Minibinder designs against a bacterial ASCH domain-containing protein

The binder covered a surface of this bacterial ASCH domain-containing protein made of loops rich in proline and other nonpolar residues, along with parts of neighbouring strands. The starting minibinder had 63 residues and three helices. None of these binders was made or assayed, so all structures and outcomes are computed predictions.

Target sequence: MPRSALSIVKPAVDDIVAGRKQVEIRSWAPPFLPLLDLVLVQNTIFLRQDGQEDPDGIALAWVDVVGVHDWTPDEARAQGKQWCAGYVCWELTNVRAIDPPFPCVARRGIYALTDYSVKVS

Starting binder sequence: MKKELIDEFKILQPAYEDKSDEEIADGVRISVKANGYAKEYPGKTLEELADDNMEEVLKKLKQ

This is the structural model for those sequences.
């Protein structure tokens, strides 16, 4: 059964699992909503080109993305970040750590994991 | 949205089996709007954009 995945450069998924980060800020919105049982793959480099991969990805968590809203200047200020037009916040909920984490190849965008026998915790 | 696309999506994504067809279609339309595709592709209707978006989602899920 394929699962959808999103790659995020470290340490963002660690922060999400710890509860330090509640939204993911992107210049593009999810391809559909809600995104249920989305796998978060933490990887080591920014993937800048289609087809570029990072072989050092680790699937660390499952999340649900239940909504999206425009990233506002007030939100950016509260987060200590410089606001840019055209960004959206992905609203994350139901964060579940994968135990044990498993290695996978990180890819751009939303992609399918066709992978191991994974135990769901 | 074309029914066949929704049916195929639910087959590939059992987590959504309790969602109505309209809930699935609305989720894709929200995504199309949030991504600004109507402005980027002014010659296409929302339904055309939603169908195109779902076709790409299904293609990625089948890899």
């Amino acid at each position: 059964m394929p699962r959808s995945a999103l790659s995020i450069v470290k340490p963002a998924v660690d922060d999400i699992v710890a509860g330090r980060k509640q939204v993911e800020i992107r210049s593009w919105a999810p391809p559909f909503l809600p995104l249920l049982d989305l796998v978060l793959v933490q990887n080591t480099i920014f993937l800048r080109q289609d087809g570029q991969e990072d072989p050092d990805g680790i699937a660390l968590a499952w999340v649900d993305v239940v909504g999206v809203h425009d990233w506002t200047p007030d939100e950016a200020r509260a987060q200590g970040k410089q606001w840019c037009a055209g960004y959206v916040c992905w609203e994350l909920t139901n964060v579940r750590a994968i135990d044990p984490p498993f290695p996978c190849v990180a890819r751009r965008g939303i992609y399918a994991l066709t992978d191991y026998s994974v135990k769901v915790s | 949205m074309k029914k066949e696309l929704i049916d195929e999506f639910k087959i590939l994504q059992p987590a959504y089996e309790d969602k109505s067809d309209e809930e699935i279609a609305d989720g894709v339309r929200i995504s199309v709007k949030a991504n600004g595709y109507a402005k980027e592709y002014p010659g296409k209707t929302l339904e055309e954009l939603a169908d195109d978006n779902m076709e790409e989602v299904l293609k990625k899920l089948k890899q």

At the outset, the binder met mainly the target loop running from Ala29 to Leu36. The starting sequence served as the first lead, and each design was built on and compared with the current lead.

Design 1 combined p.Lys19Tyr + p.Ser31Tyr and gave a predicted loss. Binder Ser31 had hydrogen bonded to the backbone of target Pro30 and Pro31, while binder Lys19 had only grazed target Leu36. The variant could not be placed reliably on the target. A tyrosine at position 31 may have been too bulky so close to the loop, but the two replacements were not separated.

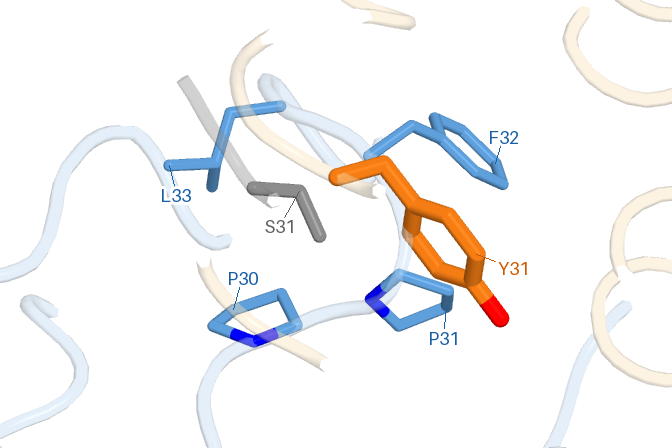
Binder p.Ser31Tyr laid onto the earlier pose, with the old side chain gray, the new one orange and target Pro30, Pro31, Phe32 and Leu33 blue. Dashes in these pictures mark polar contacts in a single prediction; only those that persist from model to model count as bonds in the text.

With p.Val57Phe in design 2, the modelled interface improved. In the binder's third helix, Phe57 lay against target Pro31 and Phe32, as valine had, and the larger ring probably covered this nonpolar patch more fully. Binder Ser31 gained contact with target Phe32, while binder Asn53 lost its hydrogen bond to the backbone of target Pro31. This became the current lead.

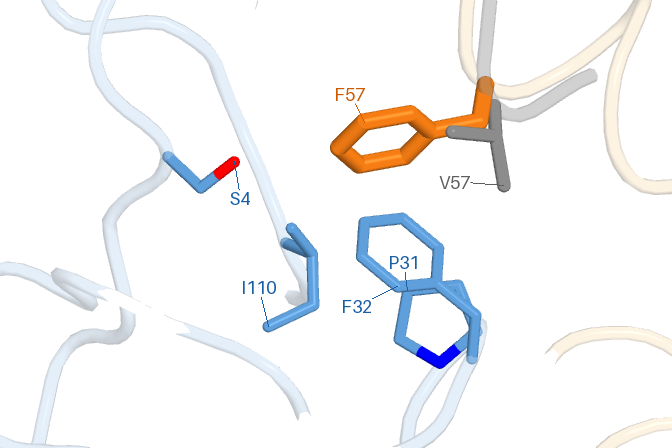
Binder p.Val57Phe with target Ser4, Pro31, Phe32 and Ile110.

Design 3, p.Ala15Ser, left the prediction essentially unchanged. This binder loop position still rested against target Leu36 and Asp37, and serine added a hydrogen bond to Asp37. That bond may only have repaid the cost of taking the polar groups out of water. Alanine was retained.

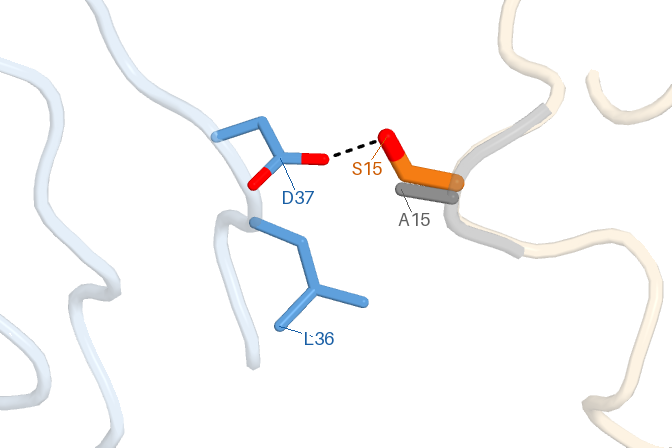
Binder p.Ala15Ser beside target Leu36 and Asp37.

Design 4 made p.Tyr16Phe, and the predicted loss was large. From a binder loop, Tyr16 had nestled against target Phe32, Pro34 and Leu36 and hydrogen bonded to the backbone of Pro34 and Leu36. Phenylalanine kept the ring and lacked only the hydroxyl, yet no dependable binding arrangement emerged. This suggested that the hydroxyl's bonds anchored the binder.

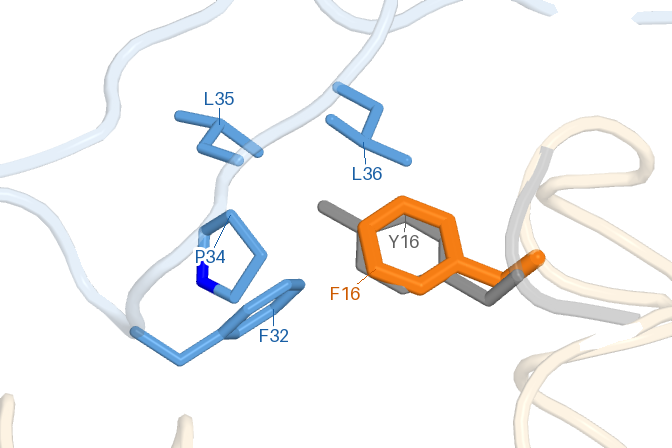
Binder p.Tyr16Phe with target Phe32, Pro34, Leu35 and Leu36.

In design 5, p.Tyr16Val + p.Lys60Glu, the modelled interface deteriorated sharply. Valine removed both ring and hydroxyl, and glutamate reversed the charge of a third-helix residue that had just brushed target Ile110 and Ala112. The binder's placement became uncertain. Given design 4, losing Tyr16 was probably enough, although Glu60 may have contributed.

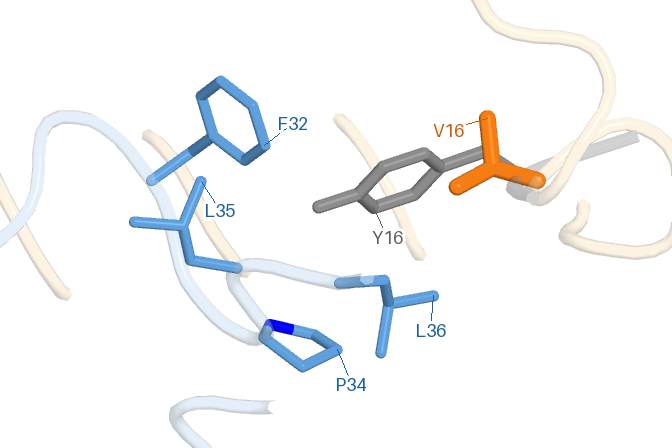
Binder p.Tyr16Val laid onto the earlier pose, near target Phe32, Pro34, Leu35 and Leu36.

Design 6 paired p.Ala34Tyr + p.Asn53Phe and brought a large predicted loss. Binder Ala34, in the second helix, had made marginal contact with target Ala29 and Val68, as had binder Asn53 with target Pro31. With aromatic rings at both sites, no trustworthy complex was obtained, and the loss could not be assigned to either.

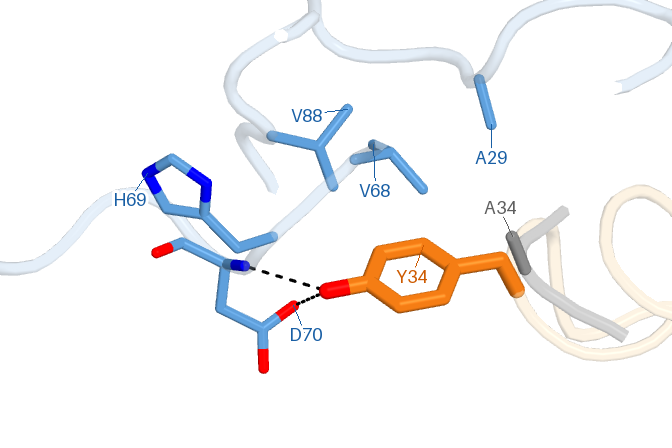
Binder p.Ala34Tyr with target Ala29, Val68, His69, Asp70 and Val88.

Design 8 is described after design 7, p.Leu12Tyr + p.Phe57Arg, which produced a steep predicted loss. Binder Leu12, in the first helix, had leaned on target Pro2, and binder Phe57 had covered target Pro31 and Phe32. The variant found no convincing position. A charged arginine plausibly suited that nonpolar patch poorly, though Tyr12 could also have interfered.

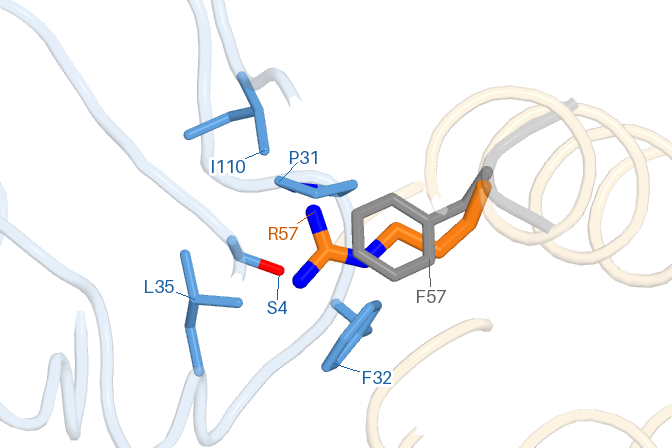
Binder p.Phe57Arg laid onto the earlier pose, with target Ser4, Pro31, Phe32, Leu35 and Ile110.

Design 8 paired p.Ser31Met + p.Ala34Tyr and brought a large predicted gain. Binder Met31 gave up serine's hydrogen bonds but spread across target Pro30, Pro31, Phe32, Leu33 and Val68, a nonpolar surface suited to a long, flexible side chain. Binder Tyr34 reached target Ala29, Val68 and Val88 and hydrogen bonded to the backbone and side chain of target Asp70. Binder Asn35 lost its hydrogen bond and packing with target Ala29. Both replacements entered the current lead. Since Tyr34 was accommodated here, the loss in design 6 may have reflected Phe53 or the absence of Met31.

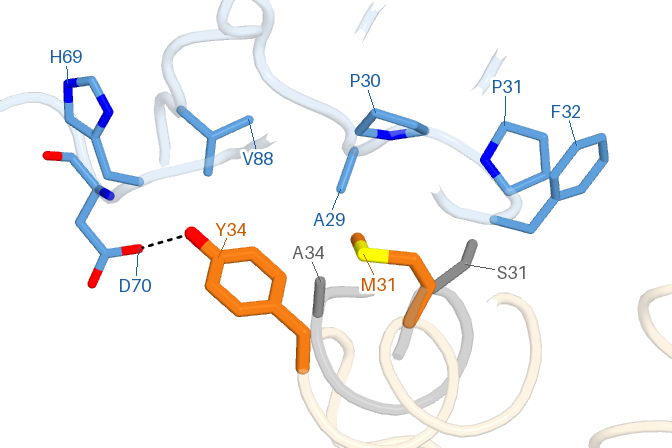
Binder p.Ser31Met + p.Ala34Tyr with target Ala29 to Phe32, His69, Asp70 and Val88.

After p.Asn53His in design 9, the modelled interface deteriorated greatly. Binder Asn53 had lightly touched target Pro31, and histidine held no consistent contact with the target. So small a change in contacts did not explain the size of the loss.

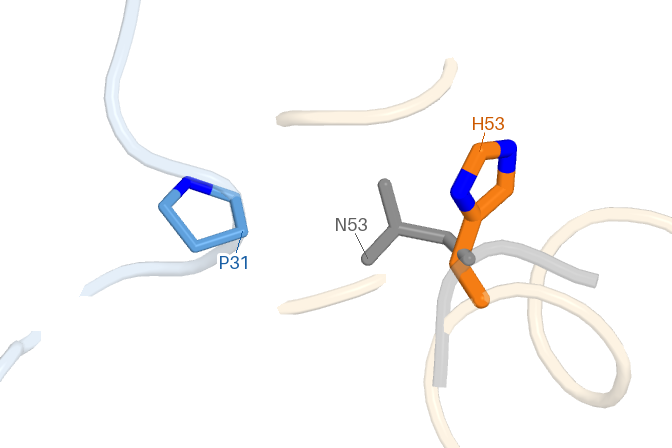
Binder p.Asn53His near target Pro31.

Design 10, the reversion p.Met31Ser, gave a large predicted loss. Serine recovered its hydrogen bonds to the backbone of target Pro30 and Pro31, and binder Asn35 regained its hold on target Ala29. However, packing at position 31 shrank to target Pro31 alone, and binder Ala15, Val28 and Tyr34 lost packing with target Asp37, Phe32 and Ala29, respectively. This isolated Met31 as important in the presence of Tyr34. Broad nonpolar coverage appeared to be worth more here than the restored hydrogen bonds.

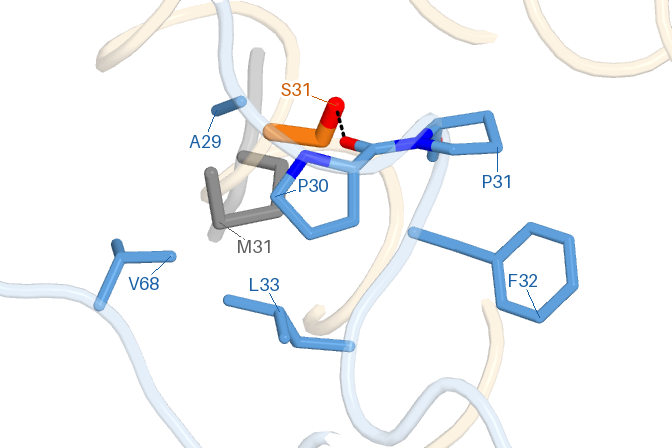
Binder p.Met31Ser with target Ala29 to Leu33 and Val68.

For p.Asn35His, design 11, the result was a severe predicted loss. Binder Asn35, in the second helix, had only skimmed target Ala29 and Pro30 in the current lead, and with histidine the binder could not be positioned reliably. The ring may have crowded the loop, but the contacts did not establish a cause.

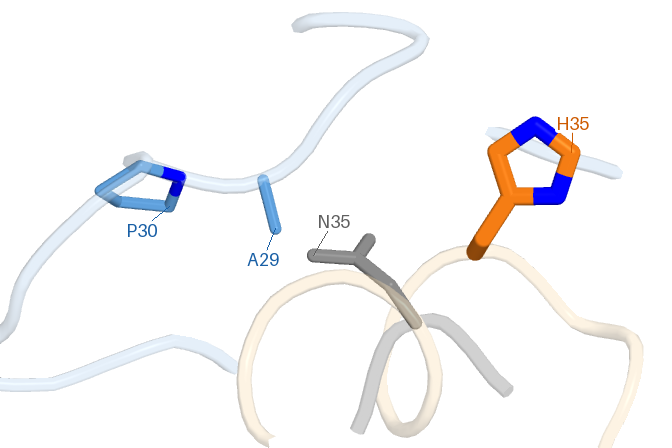
Binder p.Asn35His beside target Ala29 and Pro30.

Design 12 introduced p.Val28Leu, and the modelled interface deteriorated markedly. Both side chains met target Phe32 from the binder's second helix, so the contacts left the result unexplained. Perhaps the space fitted valine too closely to accept a longer, differently branched residue.

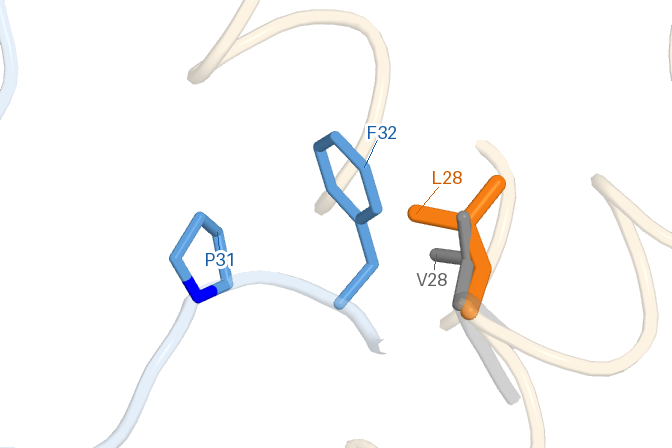
Binder p.Val28Leu with target Pro31 and Phe32.

In design 13, p.Leu61Tyr led to a predicted loss. Near the end of the third helix, binder Leu61 had been in faint contact with target Ser4 and Ala112. Tyrosine settled against target Pro2 and Ala112 and hydrogen bonded to target Ser4, while binder Lys60 gained a bond to the backbone of target Ile110. These added contacts did not account for the loss, and leucine stayed.

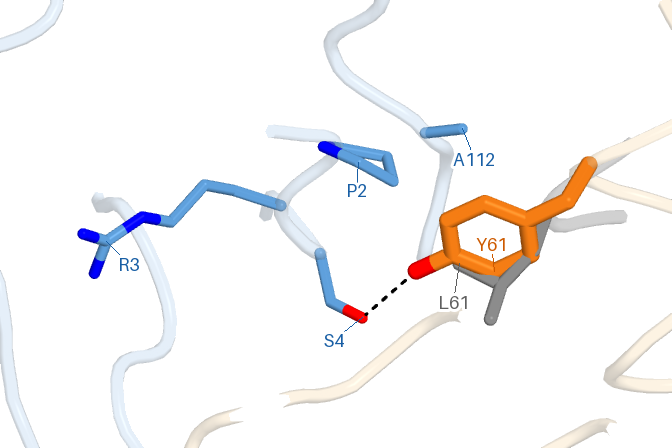
Binder p.Leu61Tyr with target Pro2, Arg3, Ser4 and Ala112.

Design 14, p.Asn53Gln, yielded a predicted gain. Where binder Asn53 had scarcely reached target Pro31, glutamine packed against it. The extra methylene probably supplied reach while preserving a slim, flexible amide, which the rings of histidine and phenylalanine could not offer. Gln53 joined the current lead.

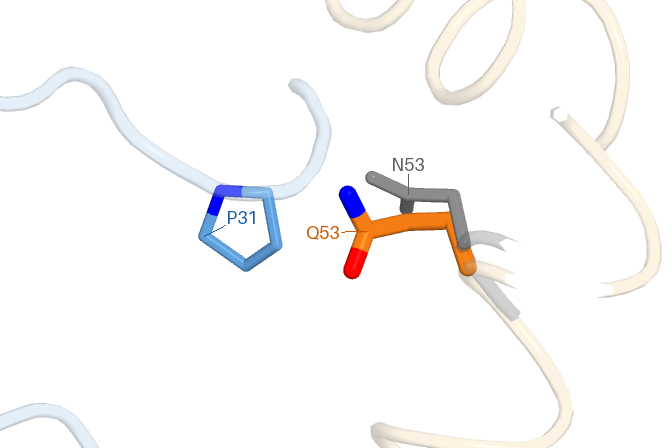
Binder p.Asn53Gln near target Pro31.

With p.Lys19Arg in design 15, the modelled interface held about level. Arginine lay along target Pro34 and Leu36, which lysine had only grazed from the binder loop. The charge was the same and the closer contact apparently added little, so lysine was kept.

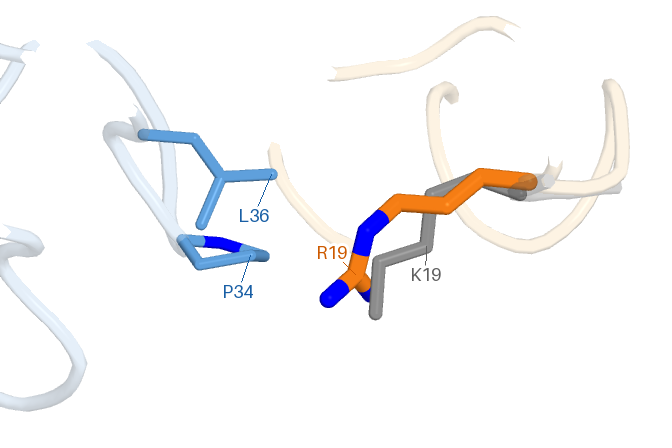
Binder p.Lys19Arg beside target Pro34 and Leu36.

Design 16 applied p.Tyr16Phe to the current lead, and a large predicted loss followed. Without the hydroxyl that had bonded to the backbone of target Pro34 and Leu36, the binder again had no reliable placement. The packing acquired since design 4 evidently could not compensate.

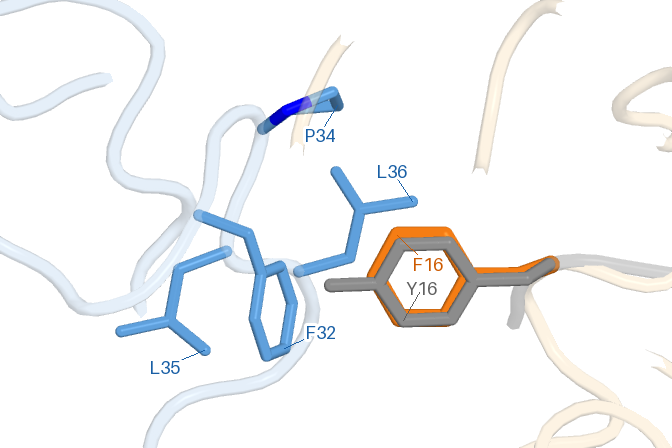
Binder p.Tyr16Phe laid onto the earlier pose, with target Phe32, Pro34, Leu35 and Leu36.

Design 14 was the best overall, carrying p.Ser31Met + p.Ala34Tyr + p.Asn53Gln + p.Val57Phe. It showed a large predicted gain over the start, and its interface was modelled with confidence.

Final binder sequence: MKKELIDEFKILQPAYEDKSDEEIADGVRIMVKYNGYAKEYPGKTLEELADDQMEEFLKKLKQ

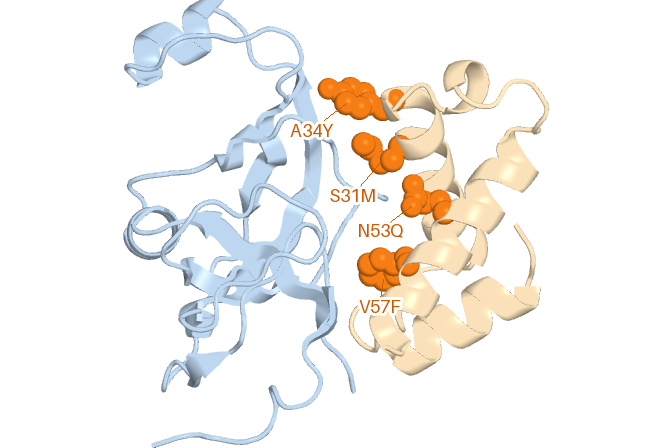
The whole final complex, with the target pale blue, the binder pale orange and the side chains that differ from the start as orange spheres.

The predictions favored a binder that covered the target's Pro30 to Leu36 loop with well-fitted nonpolar groups and also bonded to its backbone. Binder position 16 needed tyrosine, hydroxyl included, and binder Gly27 supplied a backbone hydrogen bond to target Leu33. Position 31 preferred long, flexible methionine, accompanied by Tyr34 reaching target Val68, Asp70 and Val88, although that tyrosine's own benefit was never isolated. Target Phe32 was best served by compact valine at binder position 28 and phenylalanine at 57, alongside binder Phe9, and target Pro31 by glutamine at binder position 53.

On the binder, the predictions argued against removing the Tyr16 hydroxyl, returning position 31 to serine, lengthening Val28, or placing histidine at 35 or 53 or tyrosine at 61. Tyr31, Phe53 and Arg57 were also suspect, though seen only in paired replacements. Extra contacts from positions 15 and 19 brought no predicted benefit.